The binder covered a patch of a Bacteroidaceae bleomycin resistance family protein made up of a helix with several charged residues, neighbouring strands rich in hydrophobic side chains, and polar loops. Every structure and binding outcome described here was computed, not measured.

Target sequence: MTYQNLTPNLMVADVAKTIEYYEKVLGFETIMSVPCDEKLVFAIVQSNNIMLMFQDEQSLKAEYPQLAECDYKAGLTLYIHVDNILSLYEQLKNQARIVKELHTTFYGSQDFVIEDCNNYILTFSQDK

Starting antibody Fv: VH: EVKLQQSGAELARPGTSVKLSCKASGYTMYDLLMQWIKQRPGQGLEWIGAVNPYTDFARFSQKFKGKATLTADKSSSTAYMQLSSLSSEDSAVYFCARFKFVDFTRFYYTWGYWGQGTSVTVSA VL: DIVMTQSQKFMSTSIGDRVSITCKASQNIGNRLAWYQQKPGQSPKLLIYSATSRHTGVPDRFIGSESGTDFTLTISNMQSEDLADYFCQQYLFPDRAFGAGTKLELK

Computed backbone of the complex, before any changes:
Amino acid sequence: MTYQNLTPNLMVADVAKTIEYYEKVLGFETIMSVPCDEKLVFAIVQSNNIMLMFQDEQSLKAEYPQLAECDYKAGLTLYIHVDNILSLYEQLKNQARIVKELHTTFYGSQDFVIEDCNNYILTFSQDK
Amino acid sequence: EVKLQQSGAELARPGTSVKLSCKASGYTMYDLLMQWIKQRPGQGLEWIGAVNPYTDFARFSQKFKGKATLTADKSSSTAYMQLSSLSSEDSAVYFCARFKFVDFTRFYYTWGYWGQGTSVTVSA
Amino acid sequence: DIVMTQSQKFMSTSIGDRVSITCKASQNIGNRLAWYQQKPGQSPKLLIYSATSRHTGVPDRFIGSESGTDFTLTISNMQSEDLADYFCQQYLFPDRAFGAGTKLELK
């Protein structure tokens, strides 16, 4: 047995606004969405081989009652390798909420950190 | 079953614009991007771009930036493509297409829904 | 830009033959390749997705295969209704490039 794939499913307050942010700010493409009662309850976004899922808070908590008392910001951040971090930083520094400016880590990578439209922490990284 | 109904044939003069429509109807569990494709007589398929009806975000191939404008009206389930500054090079059949999610567990999707095509003829 | 190359524009074949149509990607696209059939005056019809998987309703004689960046659509026991244009398409990258097409003709 080998693990084939991993795709995070993130709890969000508004799926439509989330995919708009990921499209316009981060350059992802929405490849699937699921409407319910005139709003989106689920969506998948993609950038090349990277996929993320977003699910409406009420929908996700109904599916997994174990999440009923969770703060959706607790316990998870995303670490994303990129191939041109200087260009990405210049693009995002005026379009995204920067949590940590571009810096060199103790292990030699160049990193910066943003907070997305749902306050999820995304670290972008490129090896030196 | 999703059906894509495109607007009728267009005859236009050089230098003008046309606006094509593609209306989606029928039952579906999923909403996906509307794609637009060009095919000149006797030639292959060219991807023009795609529009997301929920965000109004549009993406274009480099060749069609400035030539095509893509919009969508979610309330009428209709996507639109406007072609500007028409020339004889724009005479073609234009298709709309949508993703069909074929295997959710493996995230397999493809262009399984196609409109019937709209012919655009640009002549002096 | 990613380029999809179908090196044969025309192929002559006979009813009952096995015919193979090739498509090469200019870079690694994984299995994100589709094959379409198009008859005159019609819209393209999806045959194969994910390089090897037949779409619903497609006869078993249509077989997709892959090796690295080389992709092949094979028609075993060719039928008269299979005379058409065939296009490959990559869908890993946003530019969703198509091959130029291969037309099957009777000898």
């Amino acid at each position: 047995m080998t693990y084939q794939n991993l795709t995070p499913n993130l709890m969000v307050a508004d799926v439509a606004k989330t995919i708009e942010y990921y499209e316009k700010v981060l350059g992802f493409e929405t490849i699937m969405s699921v409407p319910c009662d005139e709003k989106l309850v689920f969506a998948i976004v993609q950038s090349n081989n990277i996929m993320l899922m977003f699910q409406d808070e009420q929908s996700l908590k109904a599916e997994y009652p174990q999440l009923a008392e969770c703060d959706y910001k607790a316990g998870l951040t995303l670490y994303i390798h990129v191939d041109n971090i200087l260009s990405l930083y210049e693009q995002l520094k005026n379009q995204a909420r920067i949590v940590k400016e571009l810096h060199t880590t103790f292990y030699g990578s160049q990193d910066f950190v943003i907070e997305d439209c749902n306050n999820y922490i995304l670290t972008f990284s490129q090896d030196k | 079953e999703v059906k894509l109904q495109q607007s009728g044939a267009e005859l236009a003069r050089p230098g003008t614009s046309v606006k094509l429509s593609c209306k989606a109807s029928g039952y579906t569990m999923y909403d996906l991007l509307m794609q637009w494709i060009k095919q000149r007589p006797g030639q292959g398929l060219e991807w023009i771009g795609a529009v997301n009806p929920y965000t109004d975000f549009a993406r274009f191939s480099q060749k069609f930036k400035g030539k095509a404008t893509l919009t969508a009206d979610k309330s009428s389930s209709t996507a639109y493509m406007q072609l500007s500054s028409l020339s004889s090079e724009d005479s073609a059949v234009y298709f709309c297409a949508r993703f069909k999610f074929v295997d959710f567990t493996r995230f397999y999707y493809t262009w399984g829904y196609w409109g019937q095509g709209t012919s655009v003829t640009v002549s002096a | 830009d990613i380029v999809m190359t179908q090196s044969q524009k025309f192929m002559s074949t006979s009813i009952g033959d096995r015919v193979s149509i090739t498509c090469k990607a200019s870079q690694n696209i994984g299995n994100r390749l589709a094959w379409y059939q198009q008859k005159p005056g019609q819209s393209p019809k999806l045959l194969i997705y994910s390089a090897t998987s037949r779409h619903t309703g497609v006869p078993d004689r249509f077989i997709g295969s892959e090796s690295g960046t080389d992709f092949t659509l094979t028609i075993s026991n060719m039928q008269s209704e299979d005379l058409a244009d065939y296009f490959c398409q990559q869908y890993l990258f946003p530019d969703r490039a198509f091959g130029a097409g291969t037309k099957l003709e009777l000898k």

H: and L: mark the binder's heavy and light chains, and unprefixed residues belong to the target. Numbering is sequential along each chain. Each trial modified the incumbent, the best design up to that point.

## Trial 1

H:D31S + H:F99V + H:F107L + L:R96K came out about level in the calculation, so the starting design stayed. H:Ser31 kept the backbone hydrogen bonding to Ser33, H:Leu107 still lay against Ile44 and Met51, and L:Lys96 preserved the salt bridge to Glu29. Retaining this chemistry probably explained the tie, although H:Val99 and H:Leu32 fell short of their earlier positions' contact with Ile31.

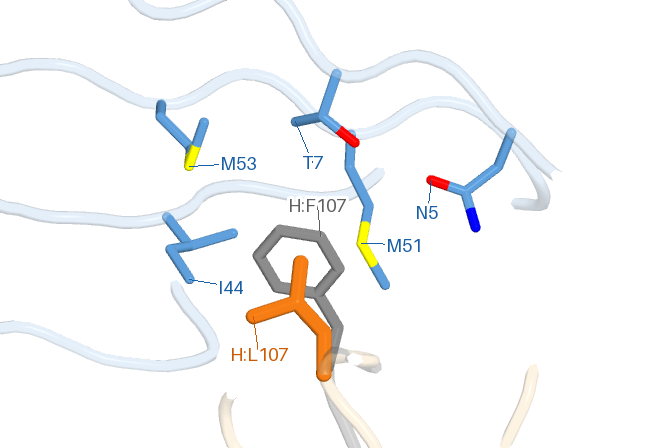
H:F107L near Ile44, Met51 and Met53, with the old side chain gray, the new one orange and target residues blue. In every panel, a dashed line is a polar contact in that particular model; some don't hold up in repeat predictions, and the text doesn't count them.

## Trial 2

H:Y54H + H:F99N + H:F104L + H:Y109F was disfavored by the calculation. No reliable pose emerged, leaving only the old contacts as clues. H:Tyr54 had rested on Leu40 and H:Phe104 on Met32, while H:Tyr109 had hydrogen-bonded to Gln46. Losing that hydroxyl, or shrinking the other aromatics, may have hurt.

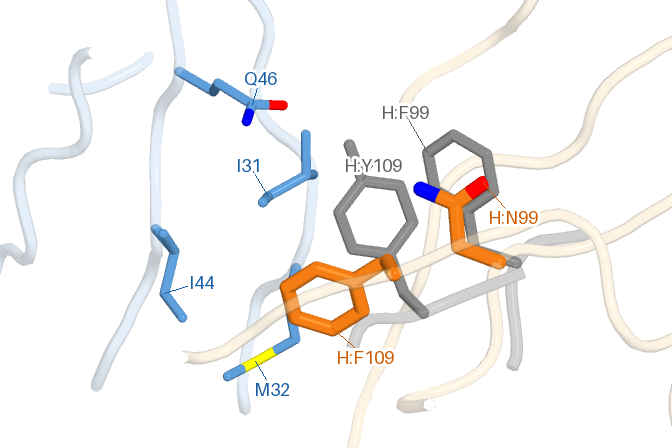
H:Y109F and H:F99N with Ile31, Met32 and Gln46.

## Trial 3

With H:Y30K + H:D31S + H:F101L + L:F93H, the design was disfavored, and its placement was uncertain. Aromatic rings had covered Met32 and Val34 (H:Tyr30), Met32 (H:Phe101) and Asn48 (L:Phe93). A charged lysine plausibly suited the hydrophobic strand less well, but its effect was not isolated.

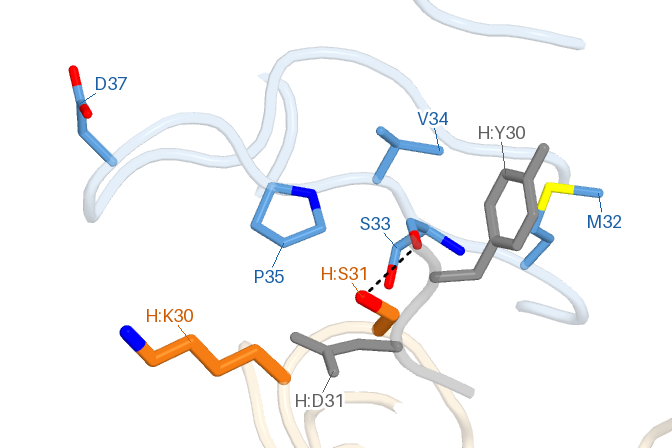
H:D31S and H:Y30K beside Met32, Ser33 and Val34.

## Trial 4

H:Y30L + H:R59H + L:R96F was disfavored and gave no dependable complex. H:Arg59 had hydrogen-bonded to the Gly27 backbone, which a shorter histidine might not reach. Phenylalanine also could not replace the charge that L:Arg96 had offered Glu29.

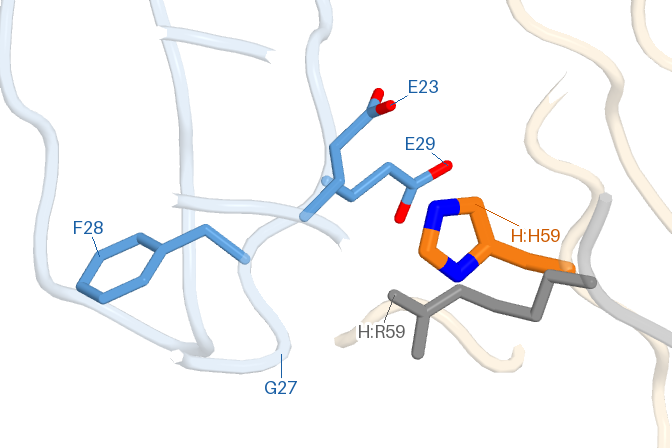
H:R59H near Glu23, Gly27 and Glu29.

## Trial 5

Given H:M29L + H:L32F + H:F57Q, the calculation disfavored the variant and could not settle on a pose. H:Met29 had only grazed the target, whereas H:Leu32 had fitted against Ile31 and Met32, and H:Phe57 had lain along Glu23 and Lys24. Crowding at the strand and lost cover on the helix were both possible causes.

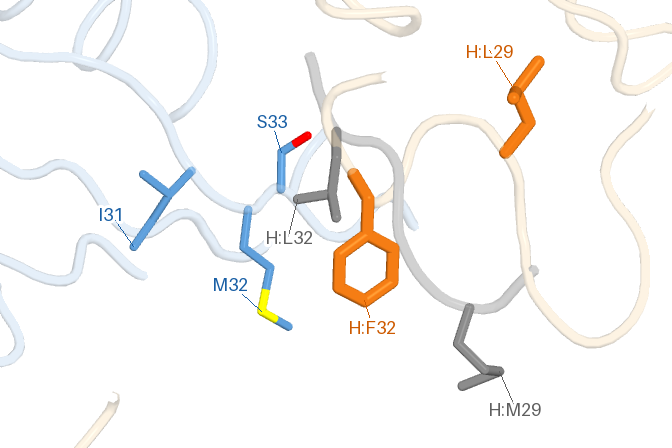
H:L32F and H:M29L with Ile31, Met32 and Ser33.

## Trial 6

H:L32Y + H:F57Y + H:F101L + L:R96Y was disfavored, with no trustworthy geometry to inspect. The set reshaped side chains facing Met32 and removed the positive partner of Glu29. Either change could have contributed.

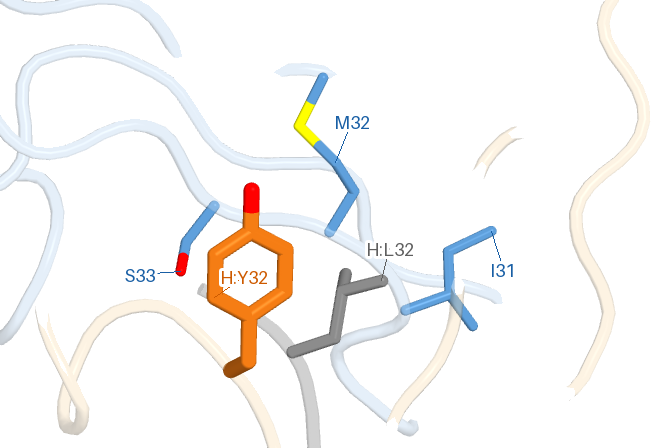
H:L32Y near Ile31, Met32 and Ser33, with the variant laid onto the earlier design's pose.

## Trial 7

Next came H:L33F + H:F57I + H:F107L + H:Y109V, which the calculation disfavored. Its binding mode was unresolved. Phenylalanine may have been too bulky where H:Leu33 had met Glu29 and Thr30, and valine lacked the reach and hydroxyl that H:Tyr109 had brought to Ile31 and Gln46.

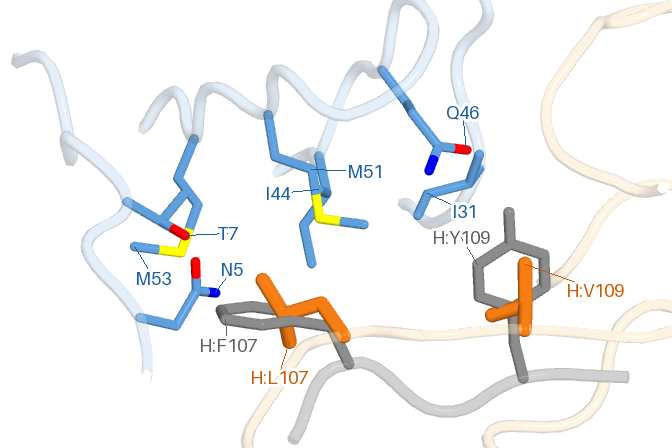
H:F107L and H:Y109V with Ile31, Ile44, Gln46 and Met51.

## Trial 8

H:D31S + L:Y91L + L:P94N was favored by the calculation and became the incumbent. Neither light-chain position had touched the target consistently before. Now L:Leu91 brushed Gln46, and L:Asn94 skimmed a polar area including Glu29 and Asn48. However, H:Ser31 lost the hydrogen bonding to Ser33, and H:Leu32 stopped packing against Ile31, so the contacts did not readily explain the gain.

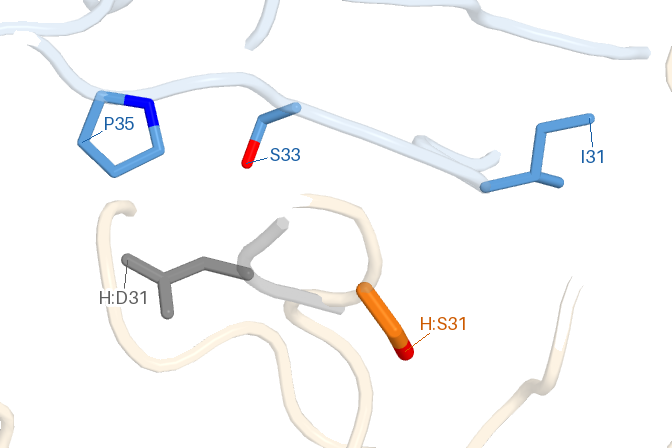
H:D31S beside Ile31, Ser33 and Pro35.

## Trial 9

H:Y54I, made alone, was strongly favored and carried forward. Isoleucine sat against Leu40 as tyrosine had, and H:Phe107 gained packing against Met32. A compact, branched, nonpolar side chain probably fitted this hydrophobic spot better than a long phenol, perhaps letting the rest of the interface settle.

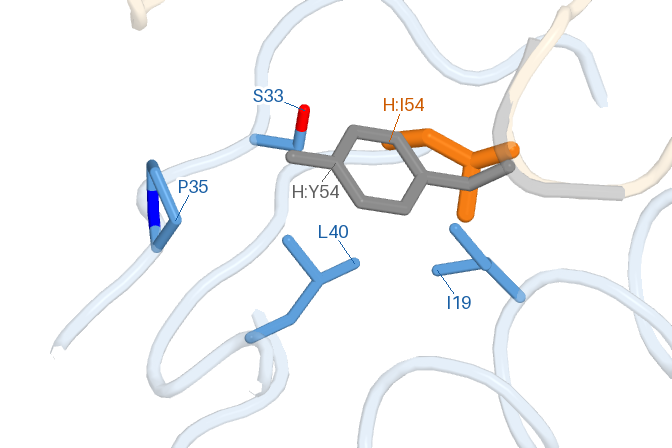
H:Y54I with Ile19, Pro35 and Leu40.

## Trial 10

H:Y109M, made alone, was strongly disfavored. Methionine kept the contact with Ile31 and reached Met32, but the hydrogen bond to Gln46 disappeared. H:Arg59 also lost a salt bridge to Glu29, and H:Phe104 and H:Phe107 came away from Met32, although H:Tyr30 gained it. The tyrosine's rigid ring and hydroxyl seemed to organize its surroundings in a way that hydrophobicity alone could not.

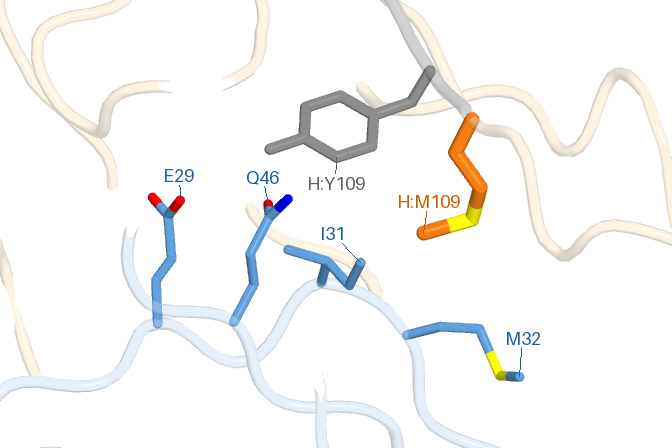
H:Y109M among Glu29, Ile31, Met32 and Gln46.

## Trial 11

For L:R32G, the calculation favored keeping the incumbent, as the variant fared worse. Arginine's faint contact with Gln46 vanished, as did the packing of H:Tyr30 against Val34. So slight a direct contact explained little, and glycine may instead have loosened the loop.

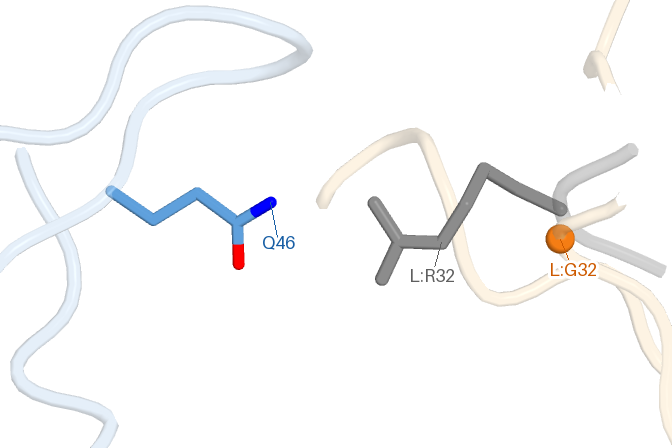
L:R32G near Gln46.

## Trial 12

H:S31V + H:R106Y + L:F93Y + L:R96K was favored and replaced the incumbent. Where serine had merely grazed the strand, H:Val31 made a backbone-to-backbone hydrogen bond with Ser33 and leaned on Pro35. H:Tyr106 lay against Gln4 and Asn5, whereas arginine had hardly reached Met51. L:Tyr93 and L:Lys96 maintained the Asn48 packing and Glu29 salt bridge, while Met32 gained H:Tyr30 and lost H:Phe104. The new heavy-chain contacts were plausible contributors, but this trial could not apportion credit.

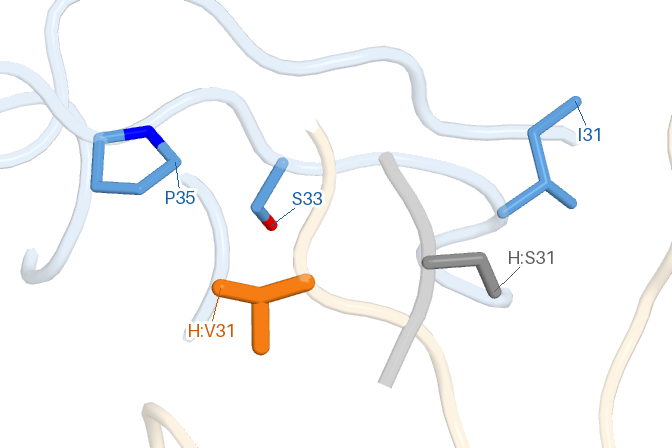
H:S31V beside Ile31, Ser33 and Pro35.

## Trial 13

The combination H:L33S + H:I54L + H:F99I was disfavored by the calculation. H:Ser33 gave up leucine's packing against Glu29 and Thr30, retaining only a light touch on the latter. In this incumbent H:Ile54 spanned Ile19 and Leu40, but leucine held only Leu40. H:Ile99 still met Ile31. At Asn48, L:Asn94 gained hydrogen bonding while L:Leu92 lost its packing. Thinner nonpolar contact probably outweighed the polar gain.

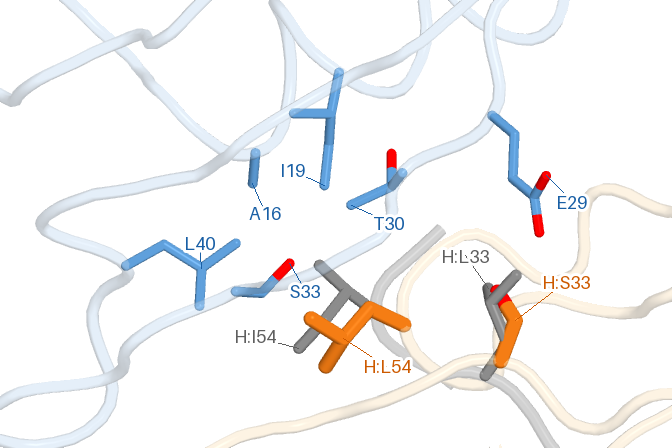
H:I54L and H:L33S with Ile19, Glu29, Thr30 and Leu40.

## Trial 14

H:V31S, a reversion to serine, was disfavored. The Ser33 hydrogen bond and Pro35 packing both went. H:Leu32 also slipped off Met32 and L:Leu92 off Asn48, although L:Asn94 gained a backbone hydrogen bond there. This isolated a benefit of valine in this background. Since aspartate and serine had both supported the Ser33 bond earlier, valine probably steadied that pairing without being essential to it.

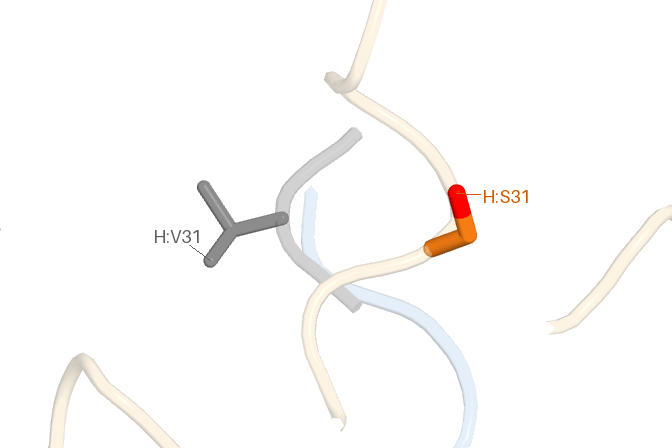
H:V31S, with the old binder laid onto the new pose and no target residue close enough to draw.

## Trial 15

H:I54L + H:F104I + L:R32Y produced a design that the calculation heavily disfavored. Leucine again kept Leu40 but missed Ile19. H:Ile104 lost a marginal contact with Met32, and L:Tyr32 brushed Asn5 instead of Gln46. Packing also lapsed between H:Asn52 and Glu23, H:Thr55 and Glu20, and H:Tyr106 and Asn5, despite new light-chain backbone hydrogen bonds and H:Leu33 reaching Ile31. Poorer seating on the helix was a reasonable explanation, though leucine was never tested alone.

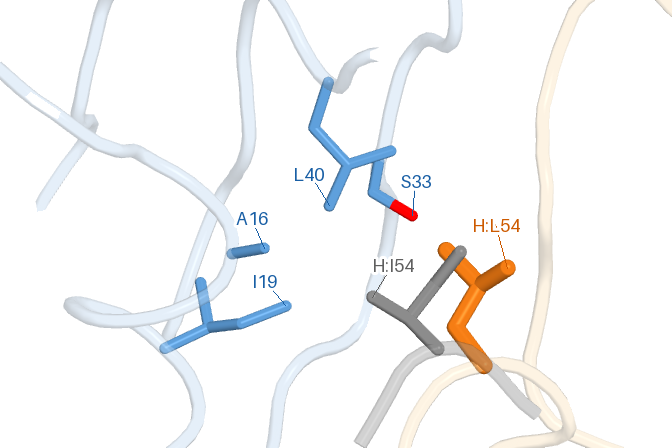
H:I54L with Ala16, Ile19 and Leu40.

## The overall best design

The incumbent from trial 12 finished best. It carried H:D31V + H:Y54I + H:R106Y + L:Y91L + L:F93Y + L:P94N + L:R96K, was strongly favored over the start, and had a confidently predicted interface.

Final sequence: VH: EVKLQQSGAELARPGTSVKLSCKASGYTMYVLLMQWIKQRPGQGLEWIGAVNPITDFARFSQKFKGKATLTADKSSSTAYMQLSSLSSEDSAVYFCARFKFVDFTYFYYTWGYWGQGTSVTVSA VL: DIVMTQSQKFMSTSIGDRVSITCKASQNIGNRLAWYQQKPGQSPKLLIYSATSRHTGVPDRFIGSESGTDFTLTISNMQSEDLADYFCQQLLYNDKAFGAGTKLELK

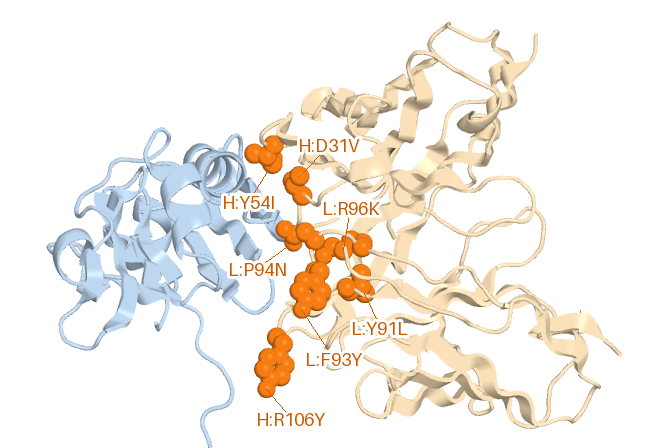
The whole final complex, with the target pale blue, the binder pale orange and side chains that differ from the start as orange spheres.

The predictions favored close nonpolar packing supported by well-placed polar groups. Single substitutions gave the clearest preferences: H:Ile54 against Ile19 and Leu40, H:Val31 beside Pro35 with its backbone paired to Ser33, and H:Tyr109 on Ile31. That tyrosine hydrogen-bonded to Gln46 in earlier models and to Glu29 in the final one.

With less direct support, the predictions also favored hydrophobic cover over Ile31 and Met32 from H:Tyr30, H:Leu32, H:Phe99 and H:Phe101, with H:Phe107 extending it to Ile44, Met51 and Met53. On the helix, the small polar H:Asn52 and H:Thr55 hydrogen-bonded to Glu23 beside H:Phe57. Glu29 was served by H:Leu33 and a positive charge at L:96, either arginine or lysine. H:Tyr106, L:Leu92 and L:Tyr93 covered the loops.

The substitutions to avoid, according to the predictions, were methionine at H:109, glycine at L:32 and a return from valine to serine at H:31. Leucine at H:54, aromatics at H:32 or L:96, and replacements for H:Leu33 were also suspect, though they were disfavored only alongside other changes.